# Minibinder mutations at the surface of a bacterial polyketide cyclase

The binder covers a surface of a bacterial polyketide cyclase formed by several loops and an adjoining helical stretch. Aromatic side chains, prolines and methionines lie there among charged groups.

Target sequence: MSATNHNNAADLILTRVVDVPPALVWTAWTVPKHLEQWYCPRPYGARVVEMDVRPGGAFHCLILDPKGDVMEDIPGCYLEVVDKERLSFTSALTAGYRPVNGSSGFPFLFTAIITFEAVNGGSCRYTVRALHGDEADARKHADMGFHDGWGTALDQLVAYAKAHLAE

Starting design, an 83-residue minibinder: METPEEQLERLSPRERRLYRRLLRAFRKVNRANTRRSRRKVRRLARRVANHPKVVELVRRIAGAPGFFSRAYAIFQEARAANQ

Predicted structure:
């Protein structure tokens, strides 16, 4: 018995089937030097301050503008790490599950749950569920371009994985 | 799929100028977050109201997993108020 068919109005979902295997998508997500290459739509960039891929580990990135100057400082914390199957993290916590202190500079906080399912012998069904505090925050995120932005990042991930990880 | 860089290349010269000005305004808000810098973003949001291709490109950037700036929130509020 599962409640997995329940849709929450505070959630946003992106699902794509991509022609790279789950192991490569996982590697692109979990190795800092790889994540930095695809995580932000060009001409923006990312720099990992700390990425300790385990439950309670830091997921801390800087977002860089096209000149390389820091635009945002994104603290975060991993929640679930199930090798090549499931990765979740939140912007509400920092390393050790500590609540973020004061204003994050974001209009909302969210938790991402990402799953990587093998399909069609070499492809991956990639699903992101973004959880928000309420429906209003989900609408802000959707209006901000959640589907467009995460979709663009995924396109960059796939191109990067094919060019640099498929060997 | 079309990359953000390819999408930028398809913009008219006017649209590219507006986009670049908006990015500069975003950086100023993120760096200093002054009343003056916030006002600049609001003015540019009004100017791009008739330029949906610019808005589309901004959404691809602002909605990405690592990009949640204060400047975009101001832009989004101002754009919604102009509709």
């Amino acid at each position: 018995m599962s409640a997995t068919n329940h849709n929450n109005a505070a959630d946003l979902i992106l699902t794509r089937v991509v022609d790279v295997p789950p192991a490569l998508v996982w590697t692109a997500w979990t190795v800092p030097k790889h994540l930095e290459q695809w995580y932000c739509p060009r001409p923006y960039g990312a720099r990992v301050v700390e990425m300790d891929v385990r439950p309670g580990g830091a997921f801390h990135c800087l977002i860089l503008d096209p000149k390389g100057d820091v635009m945002e400082d994104i603290p975060g914390c991993y929640l679930e790490v199930v090798d090549k199957e499931r990765l979740s993290f939140t912007s509400a916590l920092t390393a050790g599950y500590r609540p973020v202190n004061g204003s994050s500079g974001f209009p909302f906080l969210f938790t991402a749950i990402i799953t990587f399912e093998a399909v069609n012998g070499g492809s991956c069904r990639y699903t992101v569920r973004a959880l928000h505090g309420d429906e209003a925050d989900a609408r802000k995120h959707a209006d901000m371009g959640f589907h467009d932005g995460w979709g663009t990042a995924l396109d960059q991930l796939v191109a990067y994985a094919k060019a640099h990880l498929a060997e | 799929m079309e990359t953000p860089e390819e999408q930028l290349e398809r913009l008219s010269p006017r649209e590219r100028r507006l986009y670049r000005r908006l990015l500069r305004a975003f950086r100023k808000v993120n760096r200093a977050n002054t009343r003056r810098s916030r006002r600049k973003v609001r003015r540019l949001a009004r100017r791009v109201a008739n330029h949906p291709k610019v808005v589309e490109l901004v959404r691809r950037i602002a909605g990405a997993p690592g990009f949640f700036s204060r400047a975009y929130a101001i832009f989004q509020e101002a754009r919604a108020a102009n509709q």

All structures and binding effects here are computed, and none has been checked by experiment. Each round mutates the template, the best design so far, and is compared with it. Mutations always refer to the binder.

## The central loop and surrounding helices

Round 1, Y19W/G66V, gives a predicted loss. In the template, binder Y19 has no steady target contact, and loop residue G66 only grazes target Y39, I63 and I74. Valine may crowd the loop, but the variant has no reliable pose from which to judge either mutation.

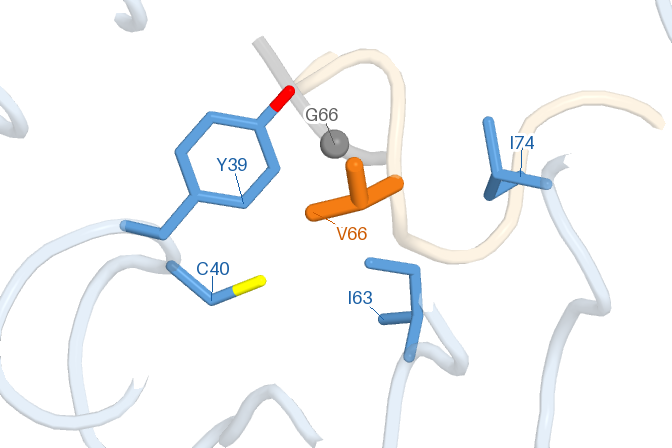
G66V, overlaid on the earlier pose near target Y39, I63 and I74, with the old side chain gray, the new one orange and target residues blue. Each close-up shows one of several predicted models, with close polar atoms joined by dashes; the text follows the consensus of the predictions, so the two can differ.

Round 2, P4V/Q76R, scores level with the template. In helix 1, valine trades proline's contact with target T152 for target P41 and R42. In helix 5, arginine replaces a hydrogen bond to the target K140 backbone with a salt bridge to target D143, while binder Y72 loses a hydrogen bond. These exchanges may cancel.

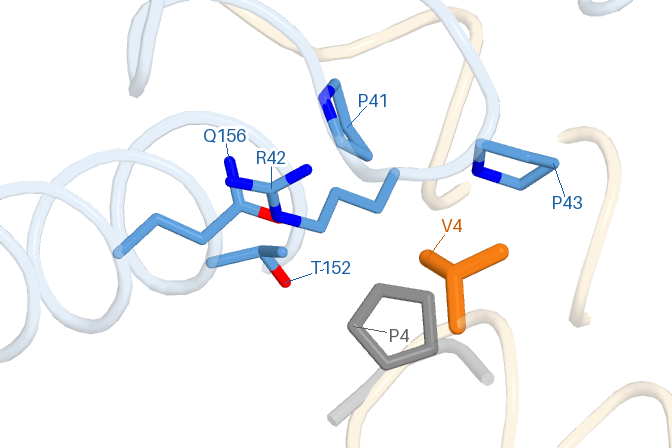
P4V near target P41, R42 and T152.

A71G, in round 3, leaves the prediction essentially unchanged. Neither residue at this helix 5 position steadily touches the target.

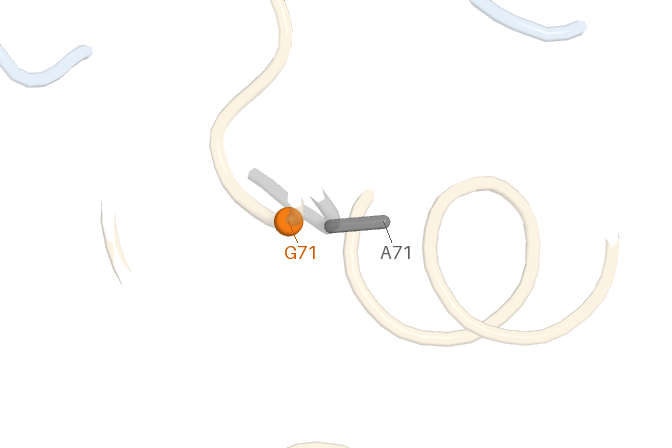
A71G, with no target residue close enough to draw.

Round 4, F67Q/F68S, also scores about even. In the loop, glutamine only skims target Y44 and I63, which F67 packed against. Serine keeps target F106 but gives up F108, F110 and H141. New contacts elsewhere, including a hydrogen bond from binder R70 to the target S104 backbone, may compensate.

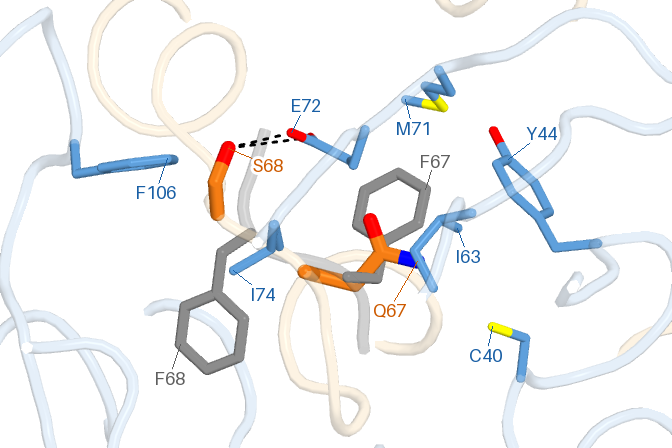
F67Q/F68S near target Y44, I63, M71 and F106.

In round 5, R42A brings no clear predicted change. This binder position in helix 3 lacks steady target contacts before and after.

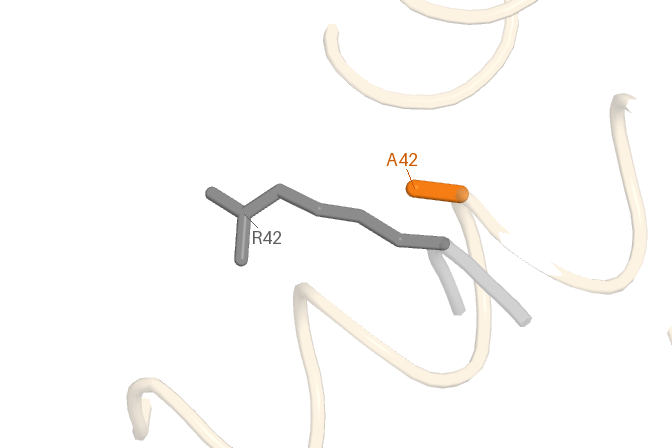
R42A, with no target residue within drawing range.

Round 6, P4V/F75Y, scores above the starting design and becomes the template. Valine again meets target P41 and R42, while position 75 in helix 5 stays off the interface. Binder Y19 gains a hydrogen bond to target Y44, and binder R70 one to the target S104 backbone. Since P4V also appeared in the neutral round 2, it cannot simply take the credit.

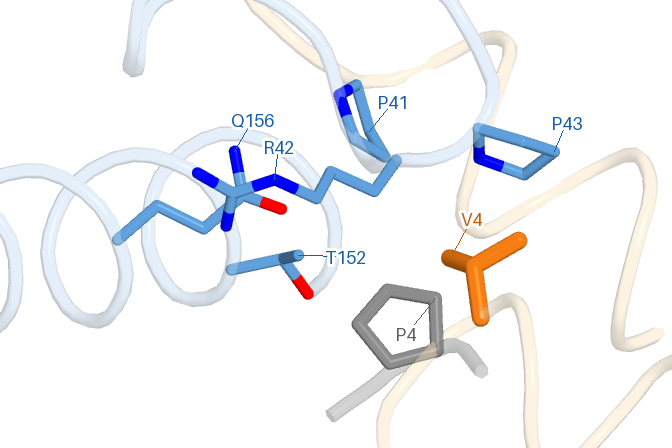
P4V beside target P41, R42 and P43.

## Helices 4 and 5 and the loop between them

Round 7, R60I/F68Q, yields a predicted gain and is carried forward. In helix 4, isoleucine gives up arginine's hydrogen bond to target T152 and rests against target D148. Glutamine keeps phenylalanine's contacts with target F108 and F110, reaches I74, and hydrogen-bonds to target S91 and the F108 backbone. Its amide plausibly satisfies polar groups that a phenyl ring cannot, although neither mutation is tested alone.

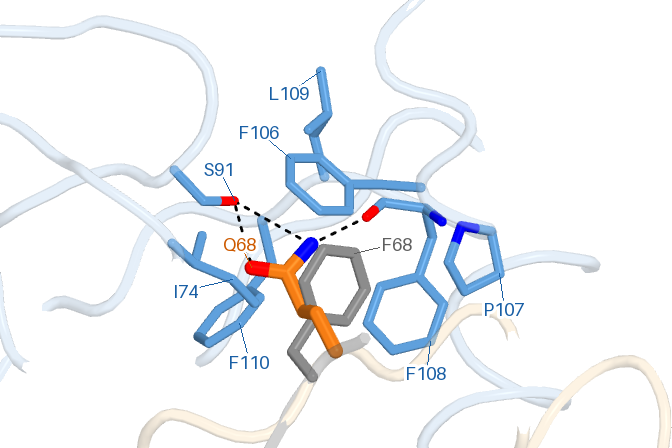
F68Q among target I74, S91, F108 and F110.

Round 8, R70L/Y72K, scores below the template. Leucine loses arginine's hydrogen bond to the target S104 backbone and its contact with F106, though its main chain bonds to target G105. Lysine keeps tyrosine's contact with target M144 and forms a salt bridge with target E72. Binder Q68 and E5 each lose a polar interaction, so the losses may outweigh the new bonds.

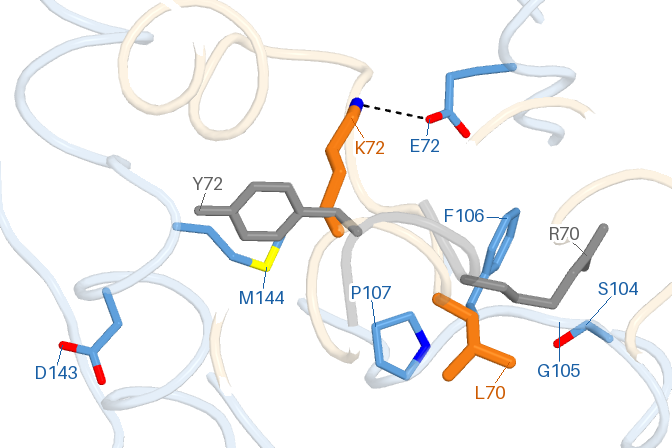
R70L/Y72K near target E72, S104, G105 and M144.

R59G produces a predicted loss in round 9. The helix 4 arginine lies against target M144 and G145 and forms a salt bridge with target D148. Glycine retains little of the packing and none of the charge pairing, which probably explains the result.

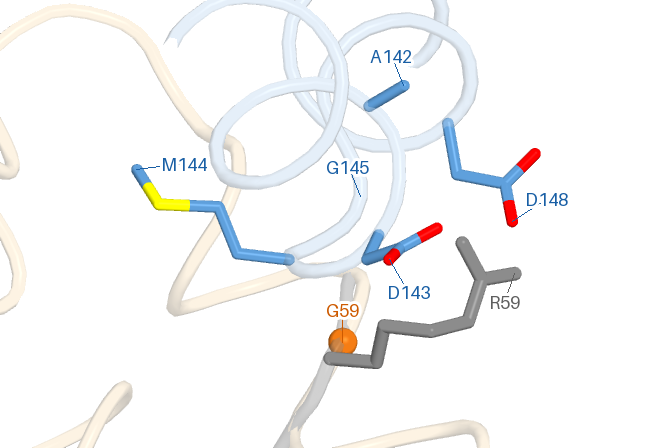
R59G opposite target M144, G145 and D148.

Round 10, A62G, likewise falls below the template. Alanine's methyl group meets target M144, which glycine hardly reaches. Reduced packing and a more flexible helix 4 may both contribute.

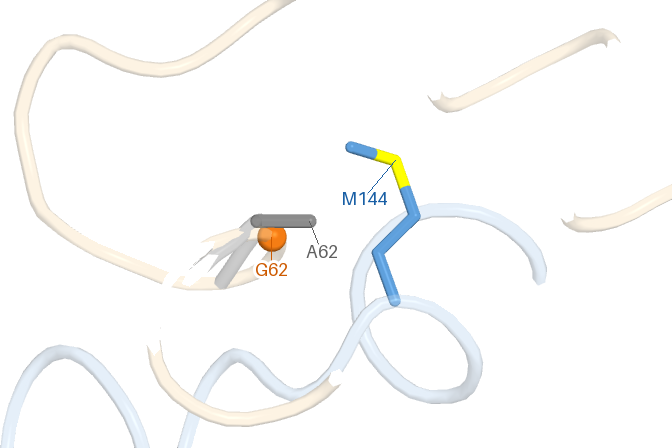
A62G next to target M144.

For F67T/A73F in round 11, the result is a predicted loss. Threonine retains target E72 but loses the ring's contacts with target C40 and I63. In helix 5, phenylalanine keeps alanine's contact with target P107 and adds K140. Because glutamine at 67 was tolerated in round 4, lost packing is an incomplete explanation, and the bulk at 73 may matter.

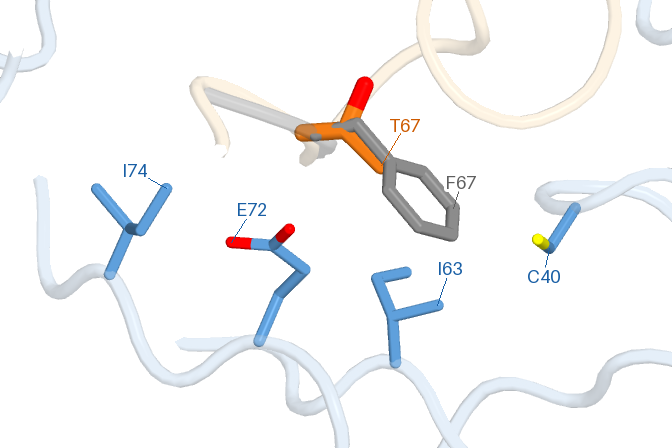
F67T near target C40, I63 and E72.

Round 12, L23M/F67M, scores above the template and replaces it. In helix 2, methionine sits on target Y44 as leucine did. The loop methionine keeps target I63 but drops C40 and E72. Flexible nonpolar chains may fit more comfortably, though the contacts do not account for the gain.

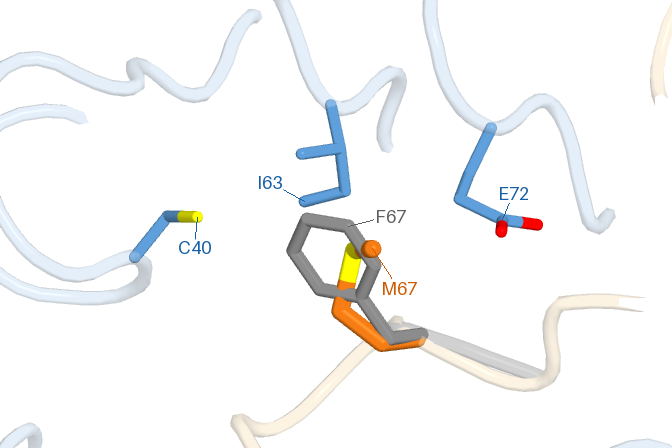
F67M near target C40, I63 and E72.

## Around the target's helical stretch

Round 13, A64D/Q76D, brings a large predicted loss. The loop aspartate keeps alanine's contact with target P41 but loses G149, and places a charge in a mostly nonpolar neighborhood. Aspartate at 76 loses glutamine's faint contacts with target K140, D143 and M144. Binder S69 also loses its hydrogen bonds to target E72, suggesting a disturbed loop.

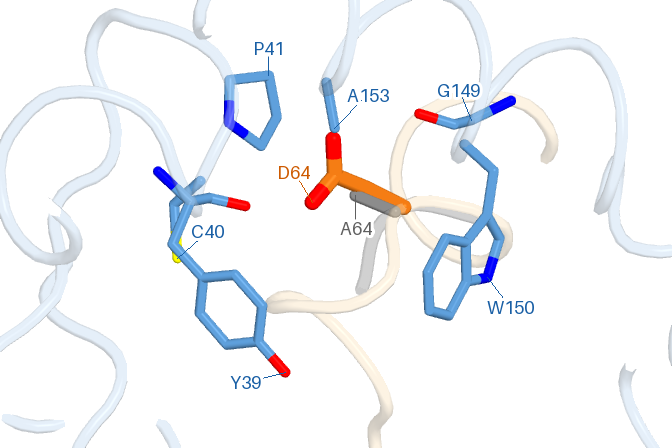
A64D near target Y39, P41, G149 and W150.

R59K/R70L scores far below the template in round 14. Lysine preserves packing on target M144 and G145 but, despite its charge, loses the salt bridge to D148. Leucine again forfeits the bond to the target S104 backbone, this time shifting toward target M71 and E72. The result fits rounds 8 and 9, where replacing either arginine accompanied a loss.

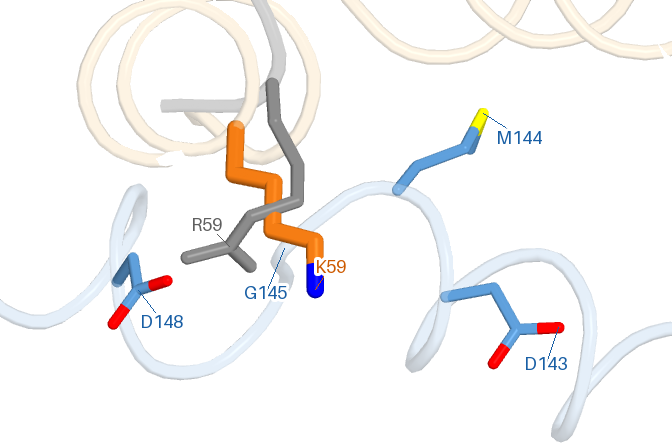
R59K opposite target M144, G145 and D148.

Round 15 introduces F26Q/E56N, with a large predicted loss. Binder F26 in helix 2 only brushes target M71, and E56 in helix 4 lies near the like charge of target D148. Neither replacement makes steady contact. Removing that repulsion should help, so the cause may lie in the binder's own fold. Consistent with this, binder R27 loses contact with target D69 and V70.

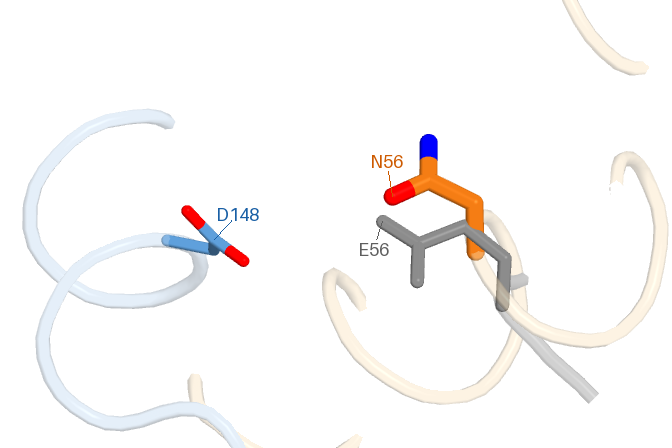
E56N near target D148.

In round 16, I60H gives a predicted gain and becomes the template. Isoleucine only packed against target D148, whereas histidine packs against both D148 and T152 and hydrogen-bonds to the D148 backbone and to T152. A compact polar ring appears to suit this helix surface, and no other mutation shares the credit.

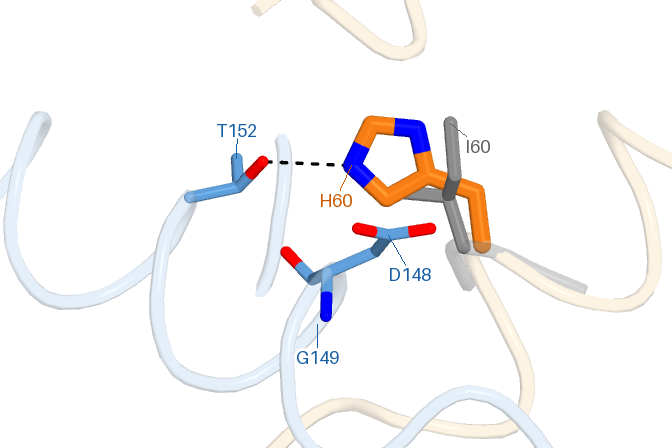
I60H beside target D148, G149 and T152.

Round 17, I61L/Q76E, scores about the same as the template. Leucine in helix 4 keeps target Y44 and adds P41, while binder M23 loses Y44. Glutamate, like aspartate earlier, makes no steady target contact. This tolerance of an acid at 76 points tentatively to A64D as the main problem in round 13.

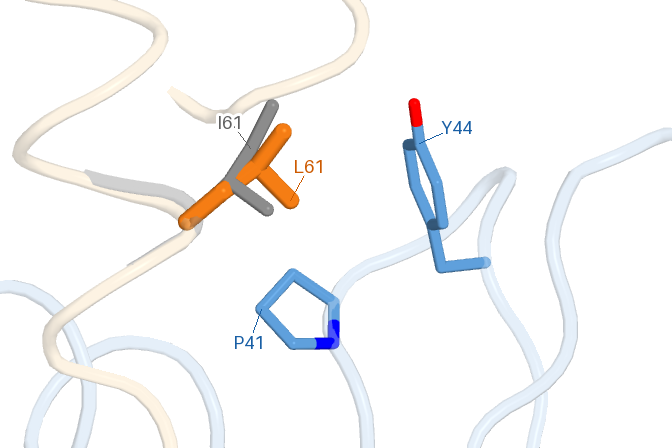
I61L beside target P41 and Y44.

## The full interface

The best design is that of round 16, carrying P4V/L23M/R60H/F67M/F68Q/F75Y. It scores far above the starting design, with a confidently predicted interface.

Final design: METVEEQLERLSPRERRLYRRLMRAFRKVNRANTRRSRRKVRRLARRVANHPKVVELVRHIAGAPGMQSRAYAIYQEARAANQ

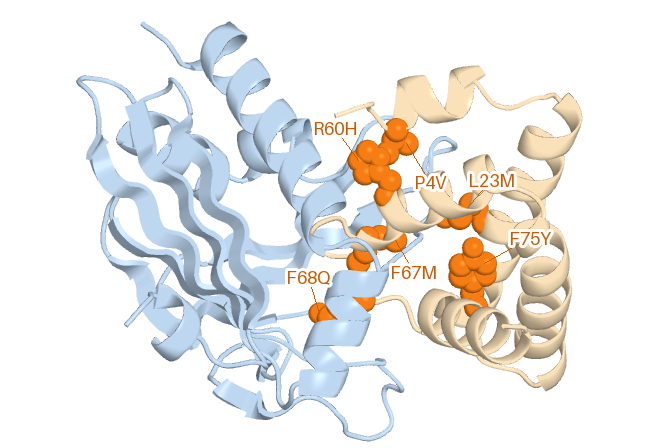
The final complex, with the target pale blue, the binder pale orange and side chains that differ from the start as orange spheres.

Along the target's helical stretch, the predictions favor arginine at binder position 59 to pair with target D148, histidine at 60 to hydrogen-bond with D148 and T152, and alanine at 62 facing M144. On the target's loops, they favor nonpolar cover for P41 and Y44, supplied by binder V4, M23, I61 and A64. Binder P65, never varied, packs against target Y39, W150 and A153.

Evidence from paired mutations supports methionine at binder position 67 against target I63, glutamine at 68 to reach target S91 and the F108 backbone, and arginine at 70 for the target S104 backbone.

The predictions disfavor glycine at binder positions 59 and 62. Less certainly, because they came with other mutations, they argue against lysine at 59, leucine at 70, aspartate at 64, added bulk at 66 or 73, and a polar replacement for F26. Binder positions 42 and 71 tolerate smaller residues and contribute little directly.